The target is a DUF4253 domain-containing protein from Gammaproteobacteria.

Target sequence: MNEFDIIKEKKTNGANYDLSSEDIINKLIDWNSKYGVSISHVDHNRFEISFTTLPDNLEALAQDIYSFCPDIIEQGYGCLDEMIEMFEESEQLIPDSIKEQIEGVDLNDDGYGLKVLQNVMSKDKKLVLWWD

Starting antibody Fv, numbered sequentially along each chain: VH: EVQLQESGPSLVKPSQTLSLTCSVTGDSVTKYFWSWIRKFPGNKLEYMGYISRKGKTRYHPSLKSRISITRDTSKNQYYLQLNSVTTEDTATYYCASLSTGVWGAGTTVTVSS VL: DIVLTQSPATLSVTPGDSVSLSCRASQSFISILHWYQQKSHESPRLLIKYTDTLASGIPSRFSGSGSGTDFTLSINSVETEDFGMYFCQQLFFGRFTFGGGTKLEIK

Predicted starting complex, target first:
Amino acid sequence: MNEFDIIKEKKTNGANYDLSSEDIINKLIDWNSKYGVSISHVDHNRFEISFTTLPDNLEALAQDIYSFCPDIIEQGYGCLDEMIEMFEESEQLIPDSIKEQIEGVDLNDDGYGLKVLQNVMSKDKKLVLWWD
Amino acid sequence: EVQLQESGPSLVKPSQTLSLTCSVTGDSVTKYFWSWIRKFPGNKLEYMGYISRKGKTRYHPSLKSRISITRDTSKNQYYLQLNSVTTEDTATYYCASLSTGVWGAGTTVTVSS
Amino acid sequence: DIVLTQSPATLSVTPGDSVSLSCRASQSFISILHWYQQKSHESPRLLIKYTDTLASGIPSRFSGSGSGTDFTLSINSVETEDFGMYFCQQLFFGRFTFGGGTKLEIK
Repeated sequence: MNEFDIIKEKKTNGANYDLSSEDIINKLIDWNSKYGVSISHVDHNRFEISFTTLPDNLEALAQDIYSFCPDIIEQGYGCLDEMIEMFEESEQLIPDSIKEQIEGVDLNDDGYGLKVLQNVMSKDKKLVLWWD
Repeated sequence: EVQLQESGPSLVKPSQTLSLTCSVTGDSVTKYFWSWIRKFPGNKLEYMGYISRKGKTRYHPSLKSRISITRDTSKNQYYLQLNSVTTEDTATYYCASLSTGVWGAGTTVTVSS
Repeated sequence: DIVLTQSPATLSVTPGDSVSLSCRASQSFISILHWYQQKSHESPRLLIKYTDTLASGIPSRFSGSGSGTDFTLSINSVETEDFGMYFCQQLFFGRFTFGGGTKLEIK
């Protein structure tokens, strides 16, 4: 029994990316040994993760997270330019949370989502991972 | 004032491609994000996808393998193409600009032999 | 899947009552939520955009609030024309999701 047994209980998986519950548990065990992790709000295709300790340079971890959970970029932090356009289109103020996430990020840069992910990790140490 | 009107077949056979047109009047099809939404029997709404001002598309993951949204700026129209339909695709289809809250009247499509 | 859960599924009220309709998101990144009304054989009608902004032409008895994963549509003193279906709809990064709806009906 381990702290990630909830993944098995909820049958959490990323089947559309060929990722089983066992694959997720193994990844969490690896990250826990390196960084210290806890999970919450676990469901069939998503959970929240908190890191205790992060490396000074987040590039490798951000890439590892993206490879493990492509949707965090493809349906998440890589879509902020379009969300900003939708807010502007509707003459709505851009939320402060988005402004924080994109701080220092060039949204015209290919792969900007990975830099946003690094910003989020450095400020919050918490992410939502999902496969859809 | 922006107005949207759906057009296309009311009946499509299983395994065929459903093709719908949204005609936009009152503003340019390049000005907003344009969406397709459908309502199933039983009143469940499903967001299908959008095309952005720059022509970028994003689709609901469950439809990603068989959906296409395109536009024609010269006709001021945008389109839905849904491949390999089944009876479960029977619905009322709406085009909409979700940022402005403007919807078309909807068009009912039945998928049946 | 990012899920919007609306509760209650059906809400029976007398005209003049004030009510609140709940919409909960399974995840929270950015709090963007729209509320729609849909009556039989009509297109959805936008009531509240971006969580709390009243759409053009919508009576002030409608209001929206919420943040994170919890959102509320309030109707102050329900009128007979208010009966029908109510849907929440969110933008969650690059995709939209609709709730299952709440039916507002006469008691």

All structures and changes in binding described here are computed predictions, not measurements.

## Round 1

Scoring of heavy-chain Trp34 to Arg with light-chain Phe96 to Tyr places the pair above the starting design in predicted binding, making it the current lead. Heavy-chain position 34 has no stable target contact with either residue, and both light-chain rings rest on target Met86. The contacts do not explain the gain.

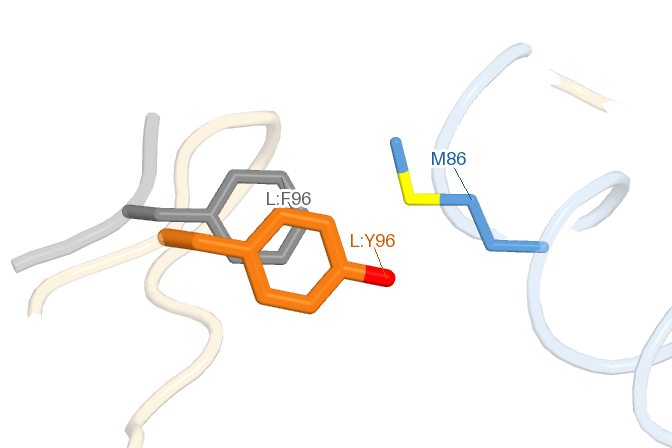
Light-chain Phe96 to Tyr beside target Met86, with the old side chain gray, the new one orange and the target blue. The close-ups each come from a single predicted structure, whose polar contacts are dashed; the text follows the consensus of the predictions, so the two can differ.

## Round 2

The sequence containing heavy-chain Phe33 to Asn and light-chain Arg95 to Met is predicted to bind far more loosely than the current lead. Heavy-chain Phe33 lies across target Glu82, Glu85, Met86 and Glu89, while light-chain Arg95 hydrogen-bonds to target Gln75 and pairs with target Asp132. Losing either the ring or the charge could be costly, but the variant cannot be placed reliably.

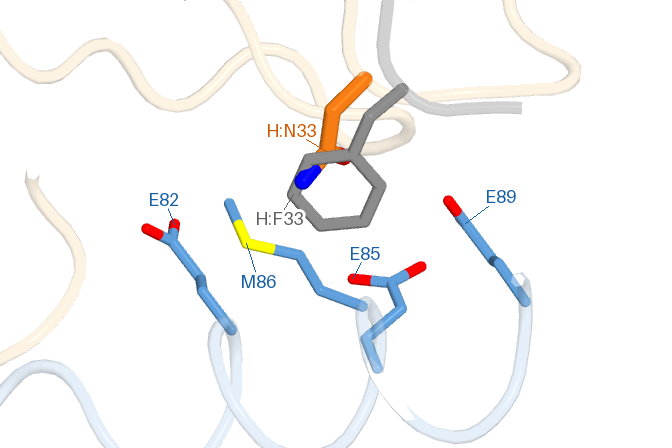
Heavy-chain Phe33 to Asn with target Glu82, Glu85, Met86 and Glu89.

## Round 3

The variant with light-chain Leu91 to Asn and Phe93 to Gly is expected to bind more weakly than the current lead. The leucine covers target Met83 and Met86, and the phenylalanine fits against target Gly76, Tyr77, Leu80 and Trp130. Their replacements only graze the target, probably leaving this hydrophobic patch poorly covered.

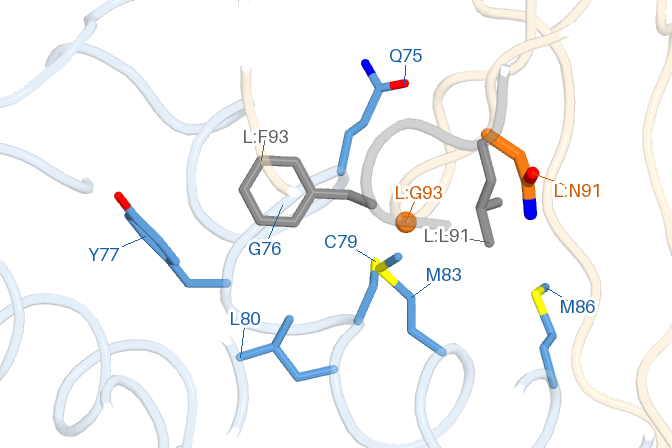
Light-chain Leu91 to Asn and Phe93 to Gly near target Tyr77, Leu80, Met83 and Met86.

## Round 4

Scoring puts heavy-chain Arg34 to Trp with light-chain Thr51 to Ile far below the current lead in predicted binding. Neither position holds a steady contact with the target before or after. An indirect effect on loop shape is possible, but the reversion cannot be separated from its partner.

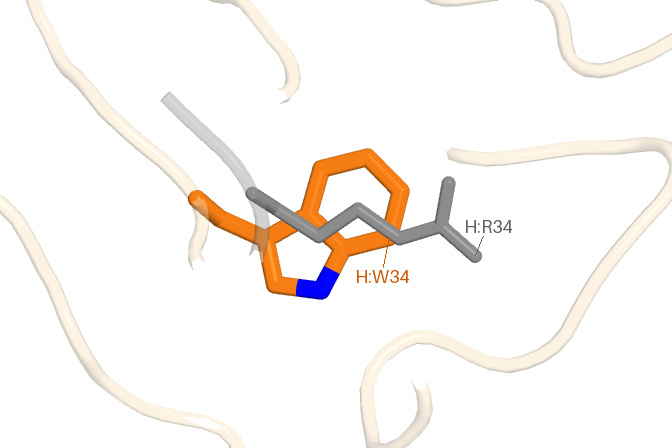
Heavy-chain Arg34 to Trp, with no target residue near enough to draw.

## Round 5

With light-chain Phe29 to Tyr and Ile30 to Leu, the sequence is predicted to bind far more tightly and becomes the current lead. The ring trades target Val128 for target Leu80, Met83 and Gln101, hydrogen-bonding to the last. The leucine keeps target Ile98 and exchanges target Met83 for Pro95. The new hydroxyl plausibly anchors the ring over hydrophobic surface, though either substitution may contribute.

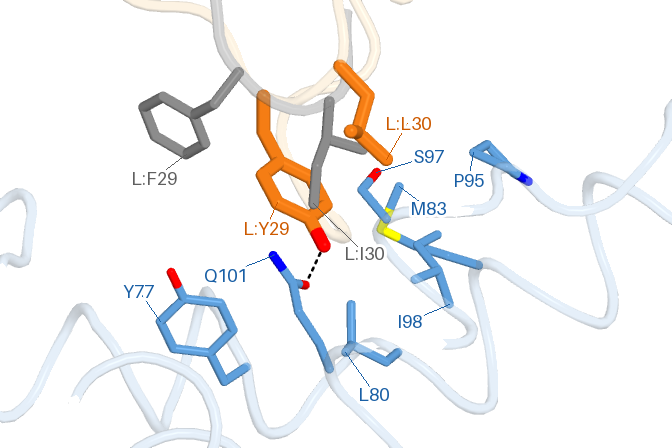
Light-chain Phe29 to Tyr and Ile30 to Leu among target Leu80, Met83, Pro95, Ile98 and Gln101.

## Round 6

The variant carrying heavy-chain Phe33 to Lys and light-chain Tyr29 to Gly is expected to bind far more weakly than the current lead. It yields no trustworthy pose, so its contacts are unknown. Lysine might seem suited to the nearby target glutamates, but it lacks a broad face to cover target Met86, and glycine has no side chain to reach target Gln101.

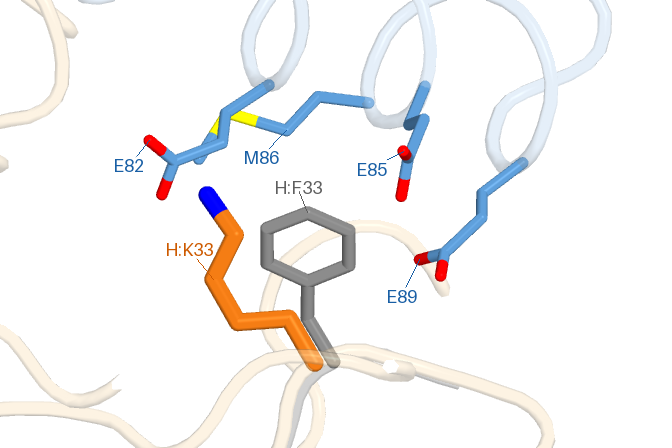
Heavy-chain Phe33 to Lys, laid onto the earlier pose, with target Glu82, Glu85, Met86 and Glu89.

## Round 7

Heavy-chain Tyr32 to Lys with light-chain Tyr50 to Asp scores far below the current lead in predicted binding. The lysine still rests on target Glu89. The aspartate, however, merely brushes target Gln92, giving up packing on target Phe87 and Ser90 and hydrogen bonds to that serine and the target Met86 backbone. That loss is the likelier cause.

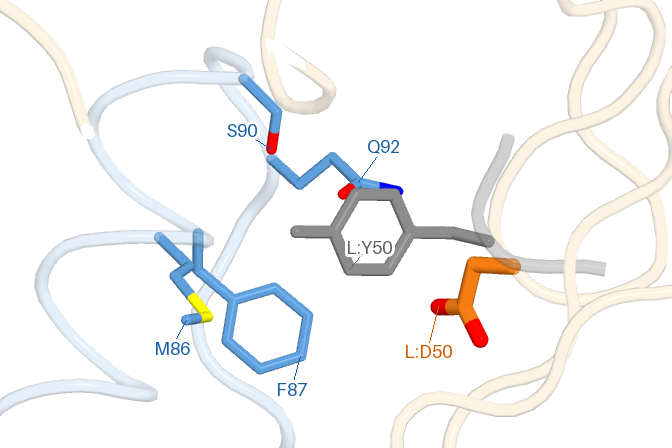
Light-chain Tyr50 to Asp with target Met86, Phe87, Ser90 and Gln92.

## Round 8

The sequence containing heavy-chain Tyr32 to Glu and light-chain Tyr96 to Phe is predicted to bind about as tightly as the current lead, which stays. The glutamate packs against target Glu89 despite their like charges, and the phenylalanine keeps target Met86. Heavy-chain Arg53 loses salt bridges to target Glu85 and Glu88, perhaps offset by new contacts from heavy-chain Leu98 and Ser99.

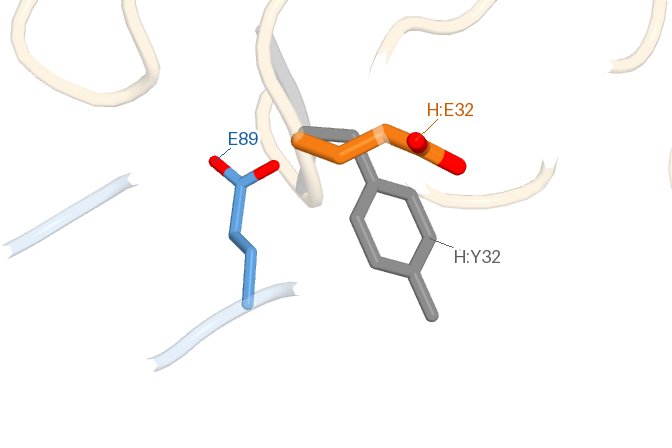
Heavy-chain Tyr32 to Glu beside target Glu89.

## Round 9

The variant with heavy-chain Tyr32 to Thr and light-chain Gly94 to Thr is expected to bind more strongly and becomes the current lead. Heavy-chain Thr32 keeps the contact with target Glu89. Where the glycine only skims target Gln75 and Cys79, light-chain Thr94 sits against target Met86. Filling that space may explain the gain, although neither substitution is tested alone.

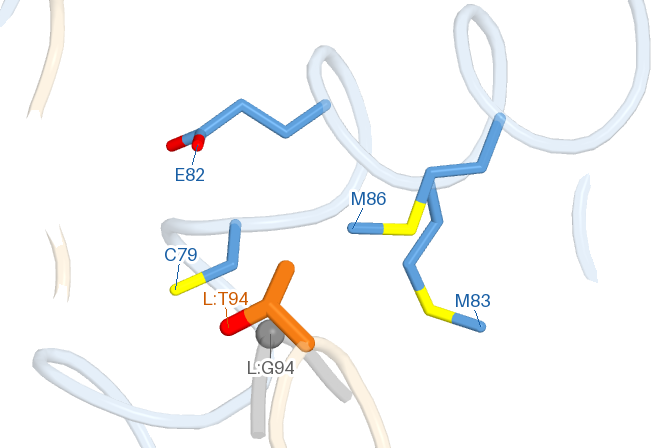
Light-chain Gly94 to Thr with target Cys79, Glu82, Met83 and Met86.

## Round 10

Scoring of heavy-chain Phe33 to Lys with heavy-chain Lys54 to Trp predicts binding far below that of the current lead. The pair removes both the ring over target Met86 and the lysine that bridges to target Glu85. No dependable pose emerges, as with the earlier polar replacements of heavy-chain Phe33, suggesting that hydrophobic bulk there helps seat the antibody.

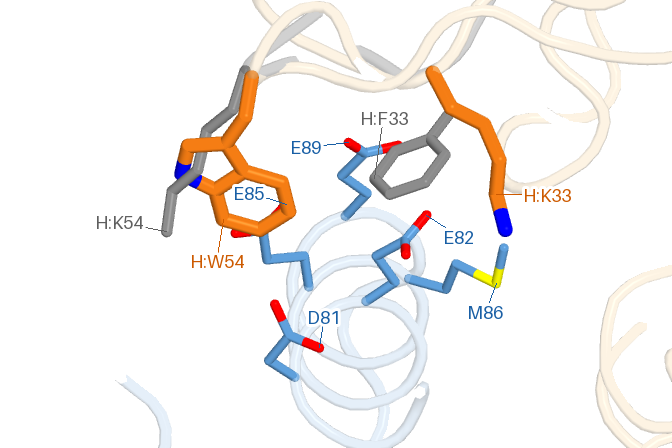
Heavy-chain Phe33 to Lys and Lys54 to Trp, laid onto the earlier pose, near target Glu82, Glu85, Met86 and Glu89.

## Round 11

With heavy-chain Tyr50 to Arg and light-chain Leu91 to His, the sequence is predicted to bind far more loosely than the current lead. The tyrosine hydrogen-bonds to target Glu82 and packs against it and target Met86, whereas arginine offers only a salt bridge to that glutamate. Histidine touches target Met83 as well as Met86, but may be too polar for these methionines.

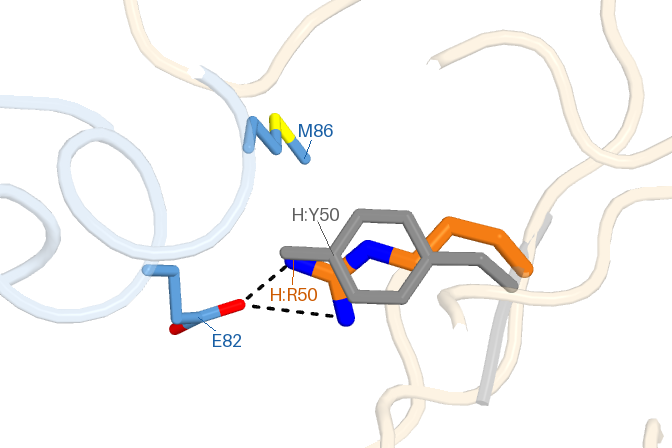
Heavy-chain Tyr50 to Arg with target Glu82 and Met86.

## Round 12

The variant reverting light-chain Tyr29 to Phe and Thr94 to Gly is expected to bind far more weakly than the current lead. The ring loses its hydrogen bond to target Gln101 and its packing on target Leu80, Met83 and Ile98, consistent with the hydroxyl holding it in place. Glycine also leaves little contact with target Met86, so the cost may be shared.

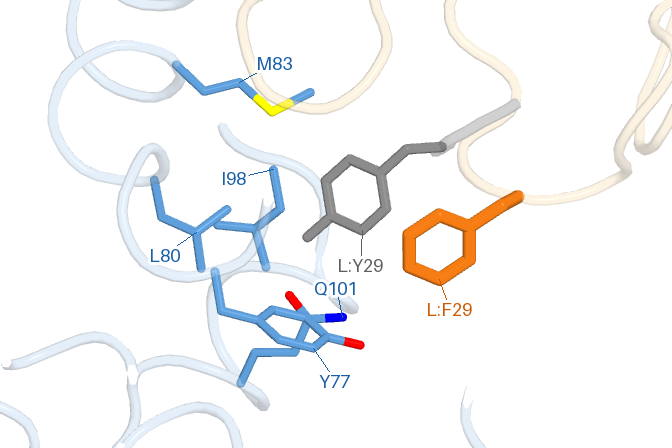
Light-chain Tyr29 to Phe with target Tyr77, Leu80, Met83, Ile98 and Gln101.

## Round 13

Scoring places heavy-chain Tyr50 to Lys with light-chain Phe93 to Met far below the current lead in predicted binding. Lysine pairs with target Glu82 but abandons target Met86. Methionine retains only target Gly76 from a patch that includes target Tyr77, Leu80, Met83 and Trp130. Flexible side chains appear to be poor stand-ins for these rings.

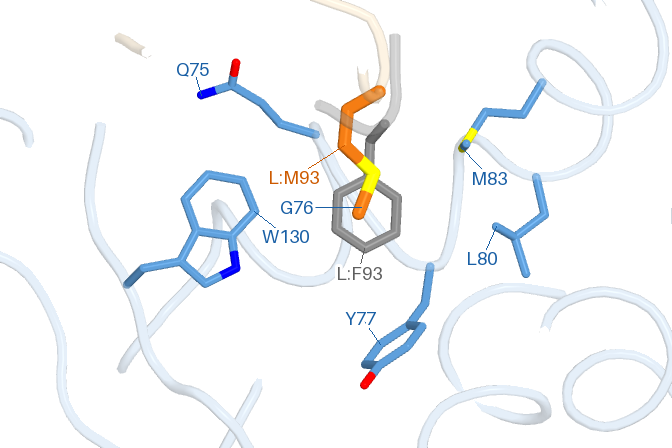
Light-chain Phe93 to Met among target Gly76, Tyr77, Leu80, Met83 and Trp130.

## Round 14

The sequence containing heavy-chain Lys56 to Gly and light-chain Lys49 to Glu has roughly unchanged predicted affinity, so the current lead stays. Heavy-chain Lys56 only grazes target Glu82, leaving little to lose. Light-chain Glu49 gives up a hydrogen bond to the target Ser90 backbone and just reaches target Gln92. Both positions seem peripheral.

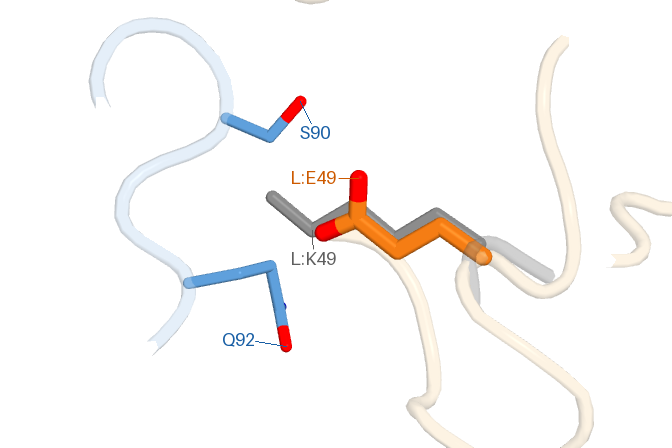
Light-chain Lys49 to Glu near target Ser90 and Gln92.

## Round 15

The variant with light-chain Ile32 to Leu and Tyr96 to Phe is expected to bind more weakly than the current lead. The positions still touch target Phe87 and Met86 respectively, so their own contacts do not explain the drop. Losses elsewhere, including the hydrogen bond from light-chain Gln27 to target Arg46, hint at a shift in fit.

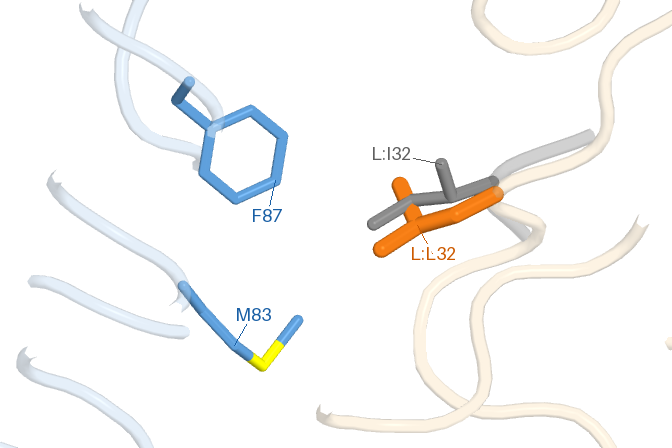
Light-chain Ile32 to Leu beside target Met83 and Phe87.

## Round 16

Heavy-chain Phe33 to Leu with heavy-chain Tyr50 to Arg scores below the current lead in predicted binding. Leucine keeps target Met86 and the backbone hydrogen bond to target Glu89, but no longer covers target Glu82 and Glu85. Arginine again trades packing for a salt bridge to target Glu82. A smaller hydrophobic residue seems to do part of the phenylalanine's job.

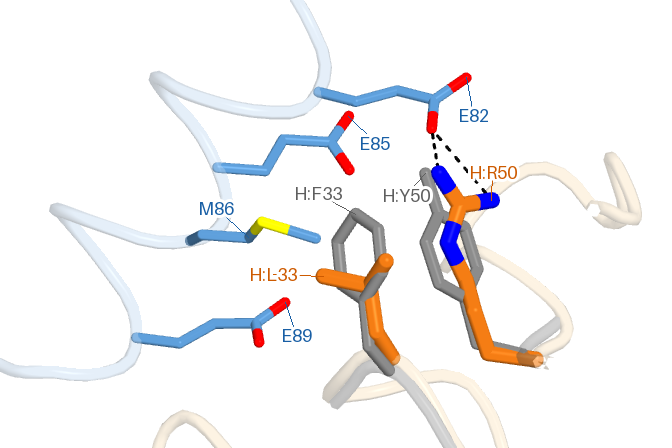
Heavy-chain Phe33 to Leu and Tyr50 to Arg with target Glu82, Glu85, Met86 and Glu89.

## Round 17

With heavy-chain Thr32 to Ser and light-chain Tyr50 to Arg, the sequence is predicted to bind far more loosely than the current lead. Serine hydrogen-bonds to target Glu89, while arginine keeps target Gln92 but loses target Phe87 and Ser90. Designs with either charge at light-chain position 50 fare badly, pointing to the missing tyrosine as the likely cause.

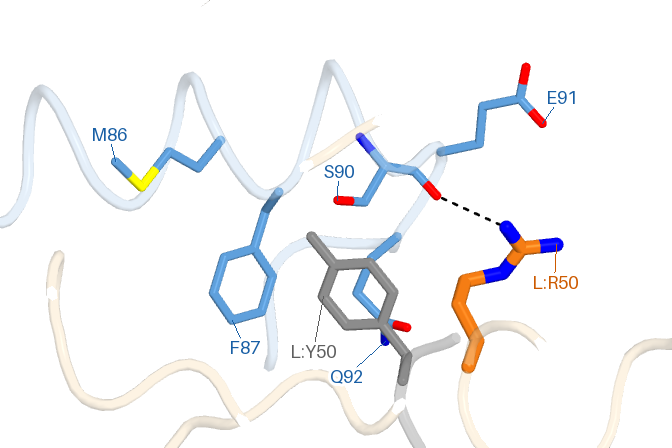
Light-chain Tyr50 to Arg near target Met86, Phe87, Ser90 and Gln92.

## The final design

The best design is the one from round 9, predicted to bind far better than the start through a confidently modelled interface. It carries heavy-chain Tyr32 to Thr and Trp34 to Arg, plus light-chain Phe29 to Tyr, Ile30 to Leu, Gly94 to Thr and Phe96 to Tyr.

Final sequence: VH: EVQLQESGPSLVKPSQTLSLTCSVTGDSVTKTFRSWIRKFPGNKLEYMGYISRKGKTRYHPSLKSRISITRDTSKNQYYLQLNSVTTEDTATYYCASLSTGVWGAGTTVTVSS VL: DIVLTQSPATLSVTPGDSVSLSCRASQSYLSILHWYQQKSHESPRLLIKYTDTLASGIPSRFSGSGSGTDFTLSINSVETEDFGMYFCQQLFFTRYTFGGGTKLEIK

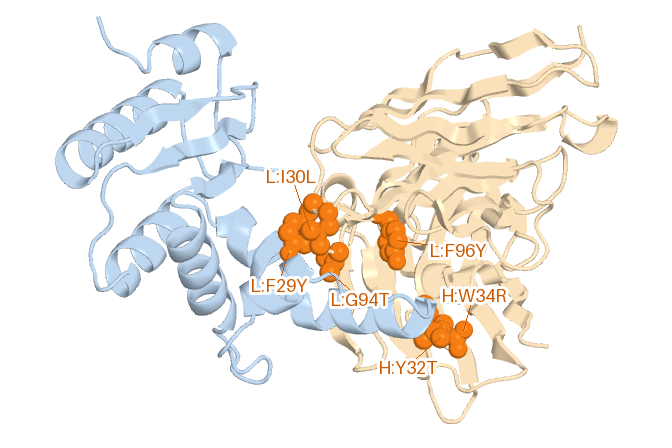
The whole final complex, with the target pale blue, the binder pale orange and side chains that differ from the start as orange spheres.

## What this target wants

Although the site is acidic, the predictions chiefly favor covering its hydrophobic surface. Target Met86 is central, surrounded by heavy-chain Phe33 and Tyr50 and light-chain Leu91, Thr94 and Tyr96. Beside it, they favor light-chain Phe93 against target Tyr77, Leu80 and Trp130, and tyrosines that both pack and hydrogen-bond: light-chain Tyr29 at target Gln101 and light-chain Tyr50 at target Ser90. Aliphatic light-chain Leu30 and Ile32 cover target Ile98 and Phe87 respectively.

Positive charge fits around this core, where heavy-chain Arg53, Lys54 and Arg58 meet the target's glutamates and light-chain Arg95 meets target Asp132. Heavy-chain Arg34 is worth keeping, though its role is unexplained. Heavy-chain positions 32 and 56 and light-chain position 49 appear more tolerant.

Because every substitution comes paired with another, these preferences are inferences. The predictions consistently disfavor designs that shrink the core aromatics or exchange them for charged residues, even when the exchange creates a salt bridge.